Student: What is the target, and where does the binder sit?

Tutor: It is a sulfurtransferase from Cytophagales, possibly just one domain of it. The site is mostly helical, with both hydrophobic and charged side chains.

Student: Here is the target sequence: MKQIIEIELFDIEKLKNFLVVDIREREEFLEKNIGGINIPAHEITTRIAEIEAKENLVIVCSNGLRSSIMARVIHKKIPTANVYHLSEGIFQ

The starting minibinder has 67 residues: MSREERIAELRESIRVRIRTMASLIEVHKELKADGGATQRDINGIKQWYKDIFAKKERYKRELAAVL

This is the structural model for those sequences.
């Protein structure tokens, strides 16, 4: 099983062909974000098809704690994807 | 924002938190069944659940004050 790769915000610039998946609530995303798709955590299972074809996924939240859990969930559901986790979140 | 819009927003915020809490219960079960979950993972989910519960309770108080 591939390991989830822990990265920081600066490291995203080095990635190619990736999708940021922001697992925060919709209101949090609309207020401030770093792009990508917003799929609140409670919607991940029902909306997994929207991200399962992507090669590289960067899972993010505010400080990295919630997204560390959800990165593991996403990794299990899409074992073929390269899953990256923004370890310190988008508000470092 | 009108009073009616604020009431609708608060009710939706409460519903979303209830659904999030249910989802976290399922994530907790999945992580425990996986056998690879650390105590840090388990503690993290419990704290996340507590935070969502506190938000839900705050929105309920705000709704009561508007009603």

How should I read the comparisons?

Tutor: Every gain, loss or lack of effect is a computational estimate, as is every structure; none is measured. Each mutant is built on and compared with the reference, the best design so far.

Student: In the binder's first helix, V27 rests against target V73. What does V27L do?

Tutor: It comes out behind in the prediction. The mutant cannot be placed reliably on the target, so it is only a guess that leucine is too long here.

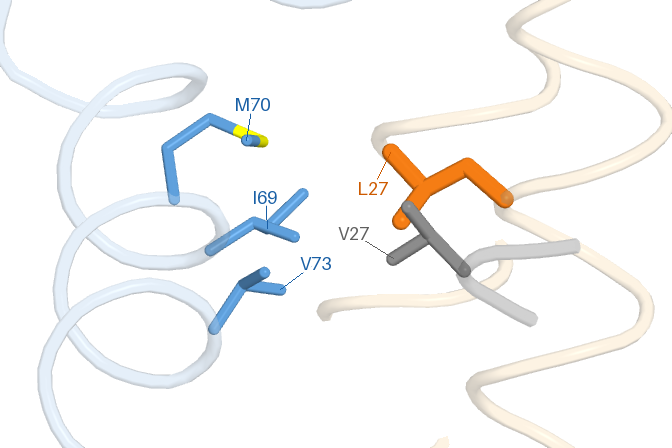
V27L beside target I69, M70 and V73, with the old side chain gray, the new one orange and target residues blue. These views use one predicted model apiece and draw its polar contacts as dashes; the discussion ignores those that don't recur across predictions.

Student: I45, in the binder's second helix, lies against target I69. What about I45F?

Tutor: That change is predicted to diminish binding. No dependable arrangement of the complex emerges; the ring may be too bulky for the space.

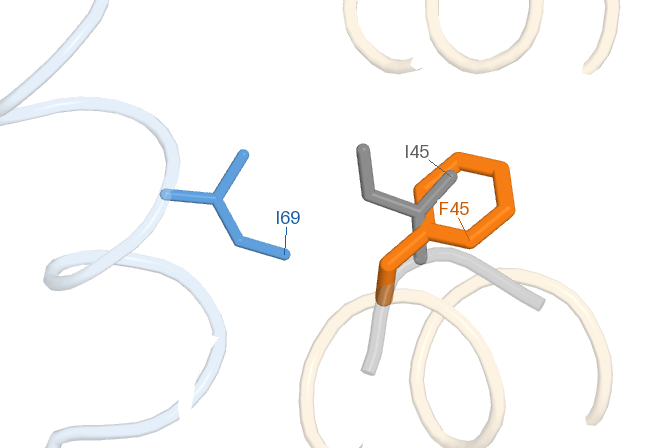
I45F with target I69.

Student: On the same helix, W48 contacts target I23, A41, R66, I69 and M70. How does W48M fare?

Tutor: The calculation disfavors it and leaves the binder's placement uncertain. Methionine is hydrophobic, but probably cannot cover this broad patch as tryptophan does.

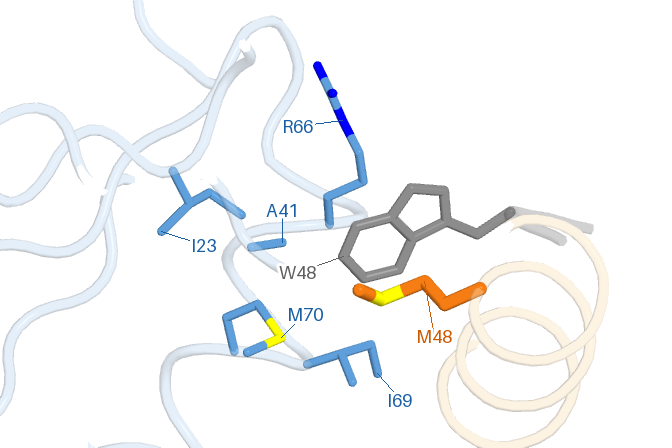
W48M with target I23, A41, R66, I69 and M70.

Student: And W48Y, at that same patch?

Tutor: It comes out far behind, again without a trustworthy bound structure. An aromatic ring alone seems insufficient: tyrosine is smaller and may push a hydroxyl into nonpolar surroundings.

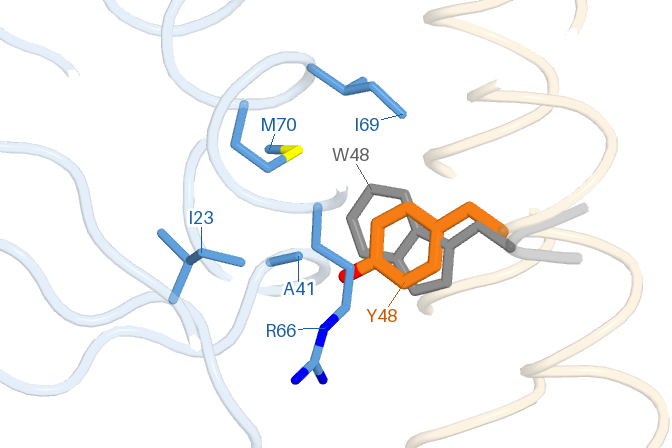
W48Y with target I23, A41, R66, I69 and M70.

Student: In the binder's loop, G36 makes a backbone hydrogen bond to target R72. What happens with G36W?

Tutor: It is predicted to be neutral, so glycine stays. Tryptophan leans against R72 in place of the hydrogen bond, perhaps an even trade.

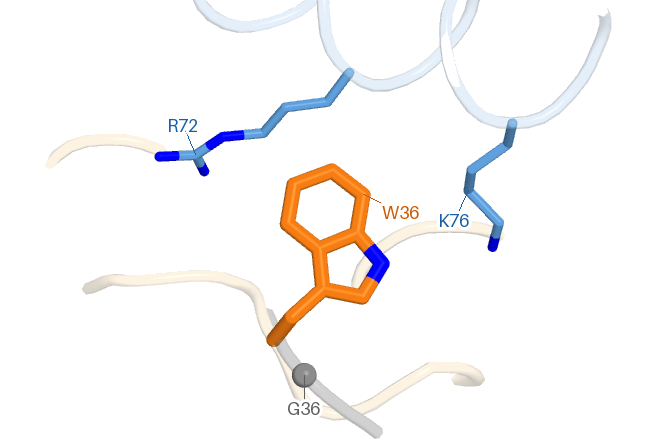
G36W with target R72 and K76.

Student: Binder D41, in the second helix, forms a salt bridge with target R72. What about D41A?

Tutor: That is expected to reduce affinity. The mutant's contacts are uncertain, but alanine offers neither a charge nor a side-chain hydrogen bond, which likely matters here.

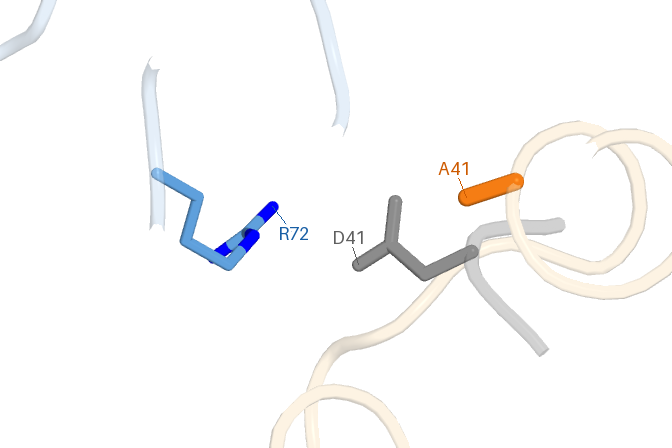
D41A with target R72.

Student: E30, in the first helix, only grazes target V73. What does E30F do?

Tutor: It is predicted to boost binding, and this mutant becomes the reference. F30 lies against target R72, V73 and K76. The ring probably suits both the valine and the hydrocarbon stems of the two basic residues.

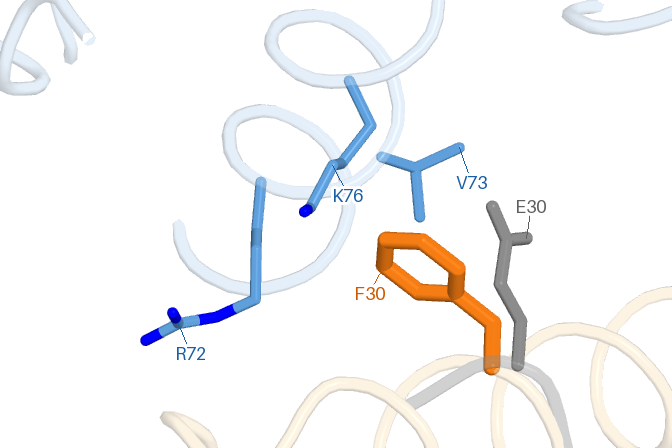
E30F with target R72, V73 and K76.

Student: Its neighbor L31 makes slight contact with target I69 and R72. How does L31S compare?

Tutor: It is strongly disfavored by the calculation. Serine keeps no lasting contact with the target. Such light contacts hardly explain so large a loss; leucine may also support the binder's own packing near the loop.

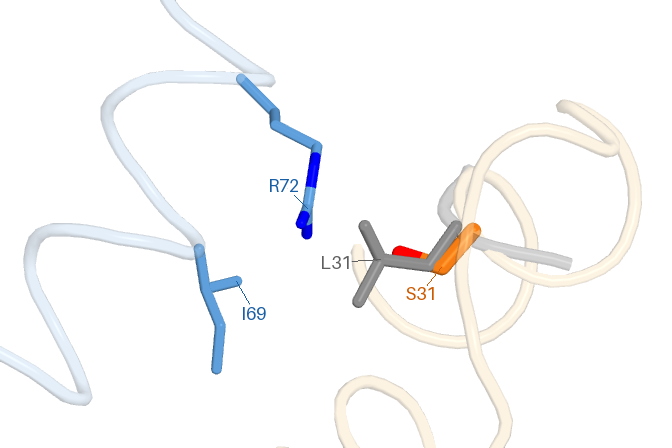
L31S with target I69 and R72.

Student: With F30 present, binder W48 contacts target A41, R66, I69 and M70. What does W48Y do in this background?

Tutor: It is predicted to be strongly deleterious, and the binder has no reliable placement. The phenylalanine apparently cannot make up for losing tryptophan's broad ring system.

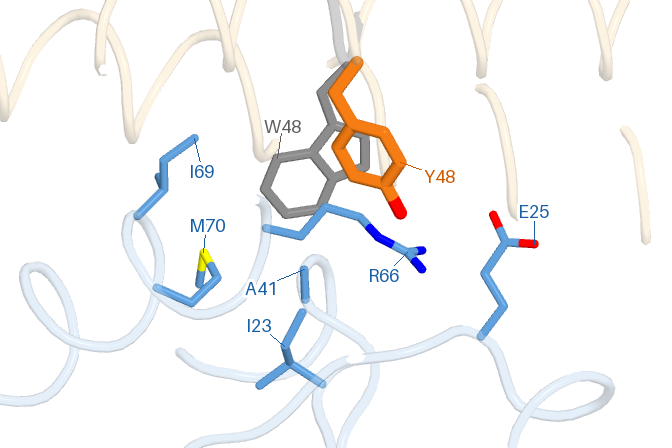
W48Y laid onto the earlier design's pose, with target I23, E25, A41, R66, I69 and M70.

Student: Binder S23, in the first helix, sits against target H42. What about S23T?

Tutor: This mutant comes out far ahead in the prediction, so the reference now carries E30F+S23T. T23 still meets H42, and binder R19 now does too. Threonine's extra methyl may make the fit snugger, though the contacts only partly explain a gain this large.

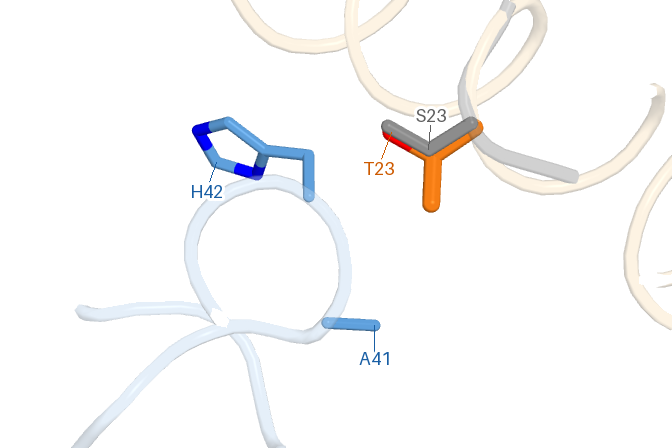
S23T with target A41 and H42.

Student: Earlier in that helix, V16 just brushes target H42. How does V16K fare?

Tutor: It is expected to reduce affinity. Lysine only skims target E27 and H42. Elsewhere, binder L31 gains contact with target V73, binder D41 rests against target R72, and binder D34 forms a salt bridge with target K76, but binder F30 loses target R72. The interface may be shifting into a poorer fit.

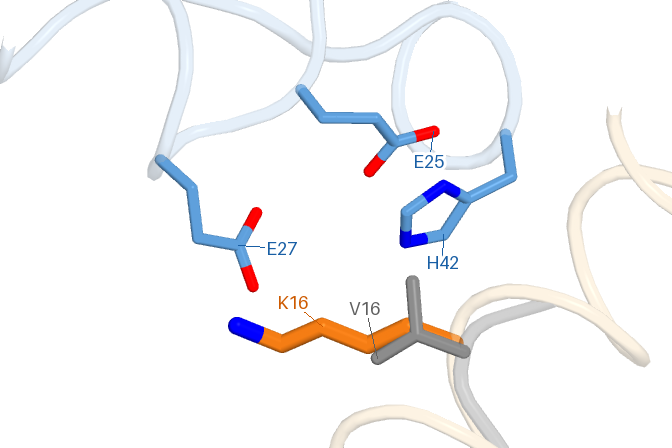
V16K with target E25, E27 and H42.

Student: Back at binder L31, with its light touch on target I69 and R72, what does L31D do?

Tutor: It is predicted to diminish binding sharply. Aspartate does form a salt bridge with R72, and binder V16 and D41 settle against target H42 and R72, respectively. However, binder R17 loses its salt bridge to target E27, while binder T23 and F30 lose their respective contacts with H42 and R72. As with serine, a polar group seems a poor substitute for leucine.

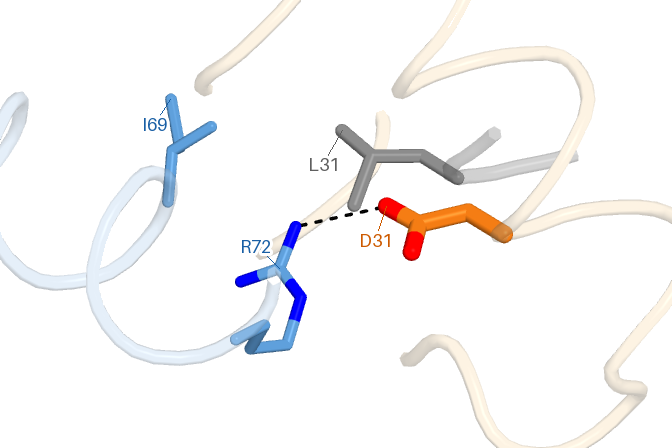
L31D with target I69 and R72.

Student: Binder I45 still lies against target I69. What happens with I45A?

Tutor: The calculation favors it, and it joins the reference. Alanine scarcely reaches I69, but binder L31 now sits against target R72. Together with I45F, this suggests that less bulk here lets nearby residues settle closer.

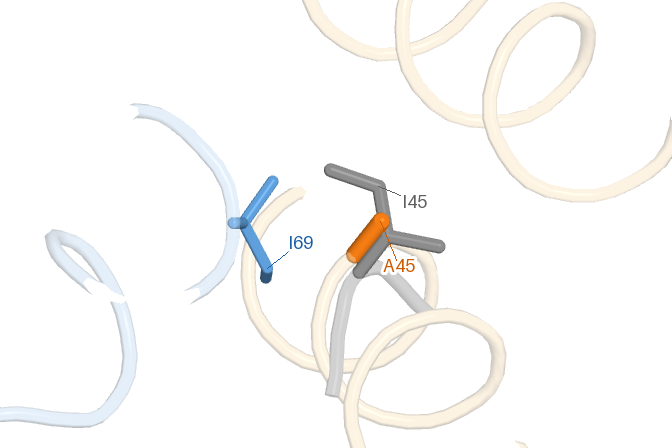
I45A with target I69.

Student: R17, in the first helix, has that salt bridge to target E27. What about R17Q?

Tutor: It comes out about level in the prediction, so arginine stays. Glutamine makes only a glancing contact with target E25, suggesting that the bridge contributes little.

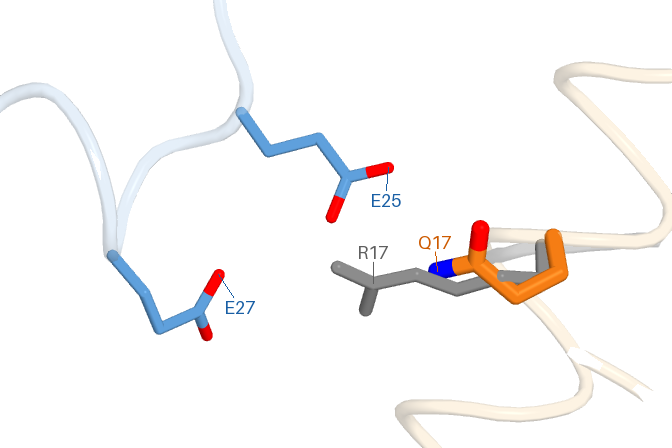
R17Q with target E25 and E27.

Student: Binder T23 rests against target H42. How does T23H compare?

Tutor: It is predicted to be deleterious. Histidine contacts target A41 and H42 and hydrogen bonds to the A41 backbone. Binder T20 gains packing against H42, while binder R19 loses it. The larger ring may disturb an arrangement that suits threonine.

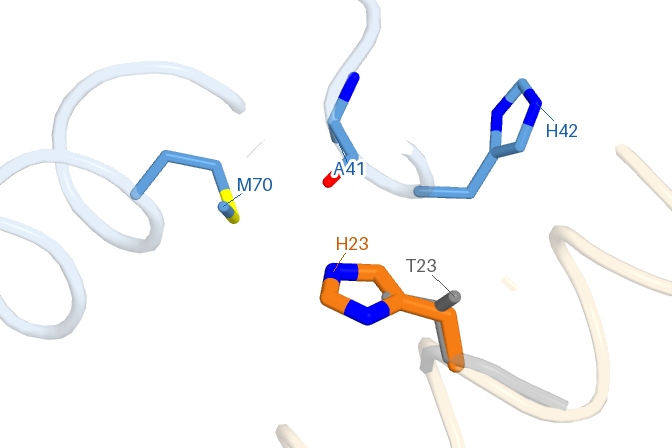
T23H with target A41, H42 and M70.

Student: R19, also in the first helix, leans on target H42. What does R19M do?

Tutor: Affinity is expected to stay about the same, and the reference stands. Methionine keeps the H42 contact, although binder W48 loses target I23. A long side chain probably matters more here than its charge.

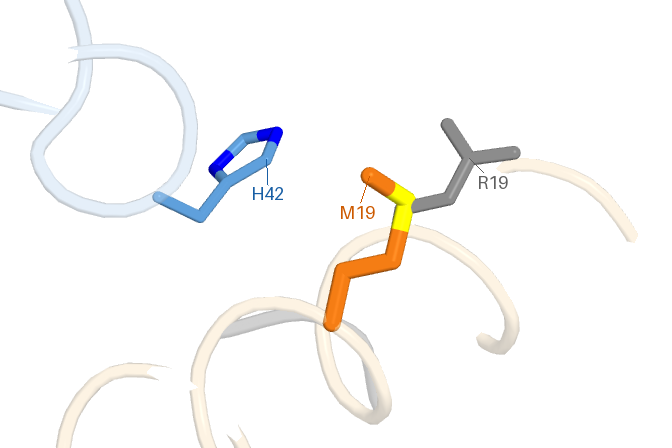
R19M with target H42.

Student: Returning to binder R17 and its bridge to target E27, what about R17K?

Tutor: That change is predicted to be neutral and is not kept. Lysine pairs with target E25 instead, and binder W48 loses target I23. As with glutamine, the exact pairing seems unimportant.

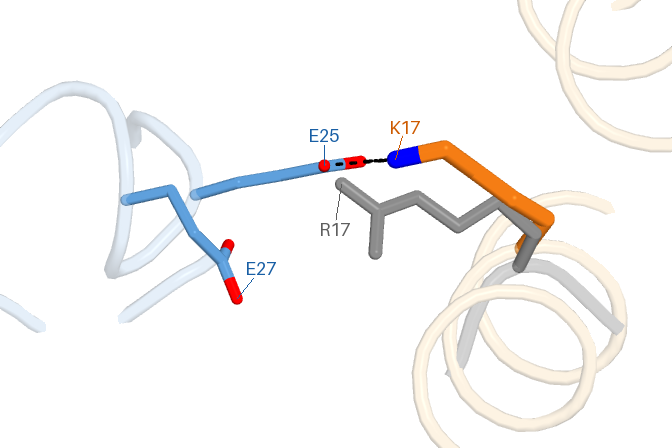
R17K with target E25 and E27.

Student: Which design is best overall?

Tutor: It is E30F+S23T+I45A, which comes out far ahead of the start in the prediction, with a confidently modelled interface. Its sequence is: MSREERIAELRESIRVRIRTMATLIEVHKFLKADGGATQRDINGAKQWYKDIFAKKERYKRELAAVL

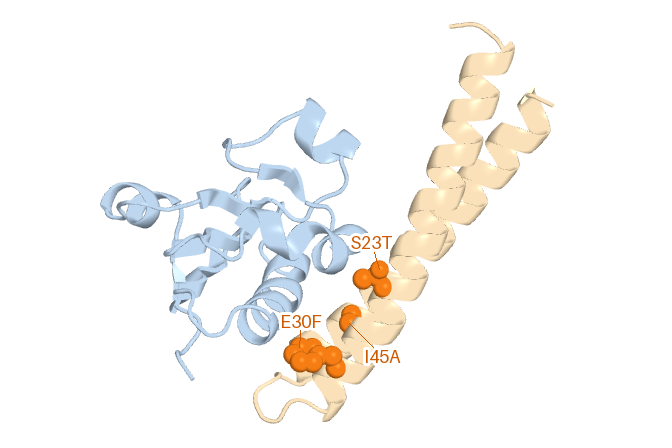
The whole final complex, with the target pale blue, the binder pale orange and the side chains changed by E30F+S23T+I45A as orange spheres.

Student: So what does this target want from a binder?

Tutor: The predictions favor a hydrophobic center, with binder W48 spanning target I23, A41, R66, I69 and M70. Alongside it, they favor binder V27 against target V73, binder F30 across target R72, V73 and K76, and binder L31 against target I69 and R72. Small alanine is preferred at binder position 45.

At target H42, they favor compact threonine at binder position 23, accompanied by a hydrogen bond from binder T20. Binder D34 and G36 hold target R72 through a salt bridge and a backbone hydrogen bond. Aspartate is preferred to alanine at binder position 41, where it hydrogen bonds to target S68 in the final design. Binder positions 17, 19 and 36 tolerate the changes tried.

On the binder, the predictions disfavor methionine or tyrosine at 48, serine or aspartate at 31, lysine at 16, histidine at 23, and added bulk at 27 or 45. A new salt bridge or hydrogen bond appears to be a poor bargain when it costs the surrounding packing.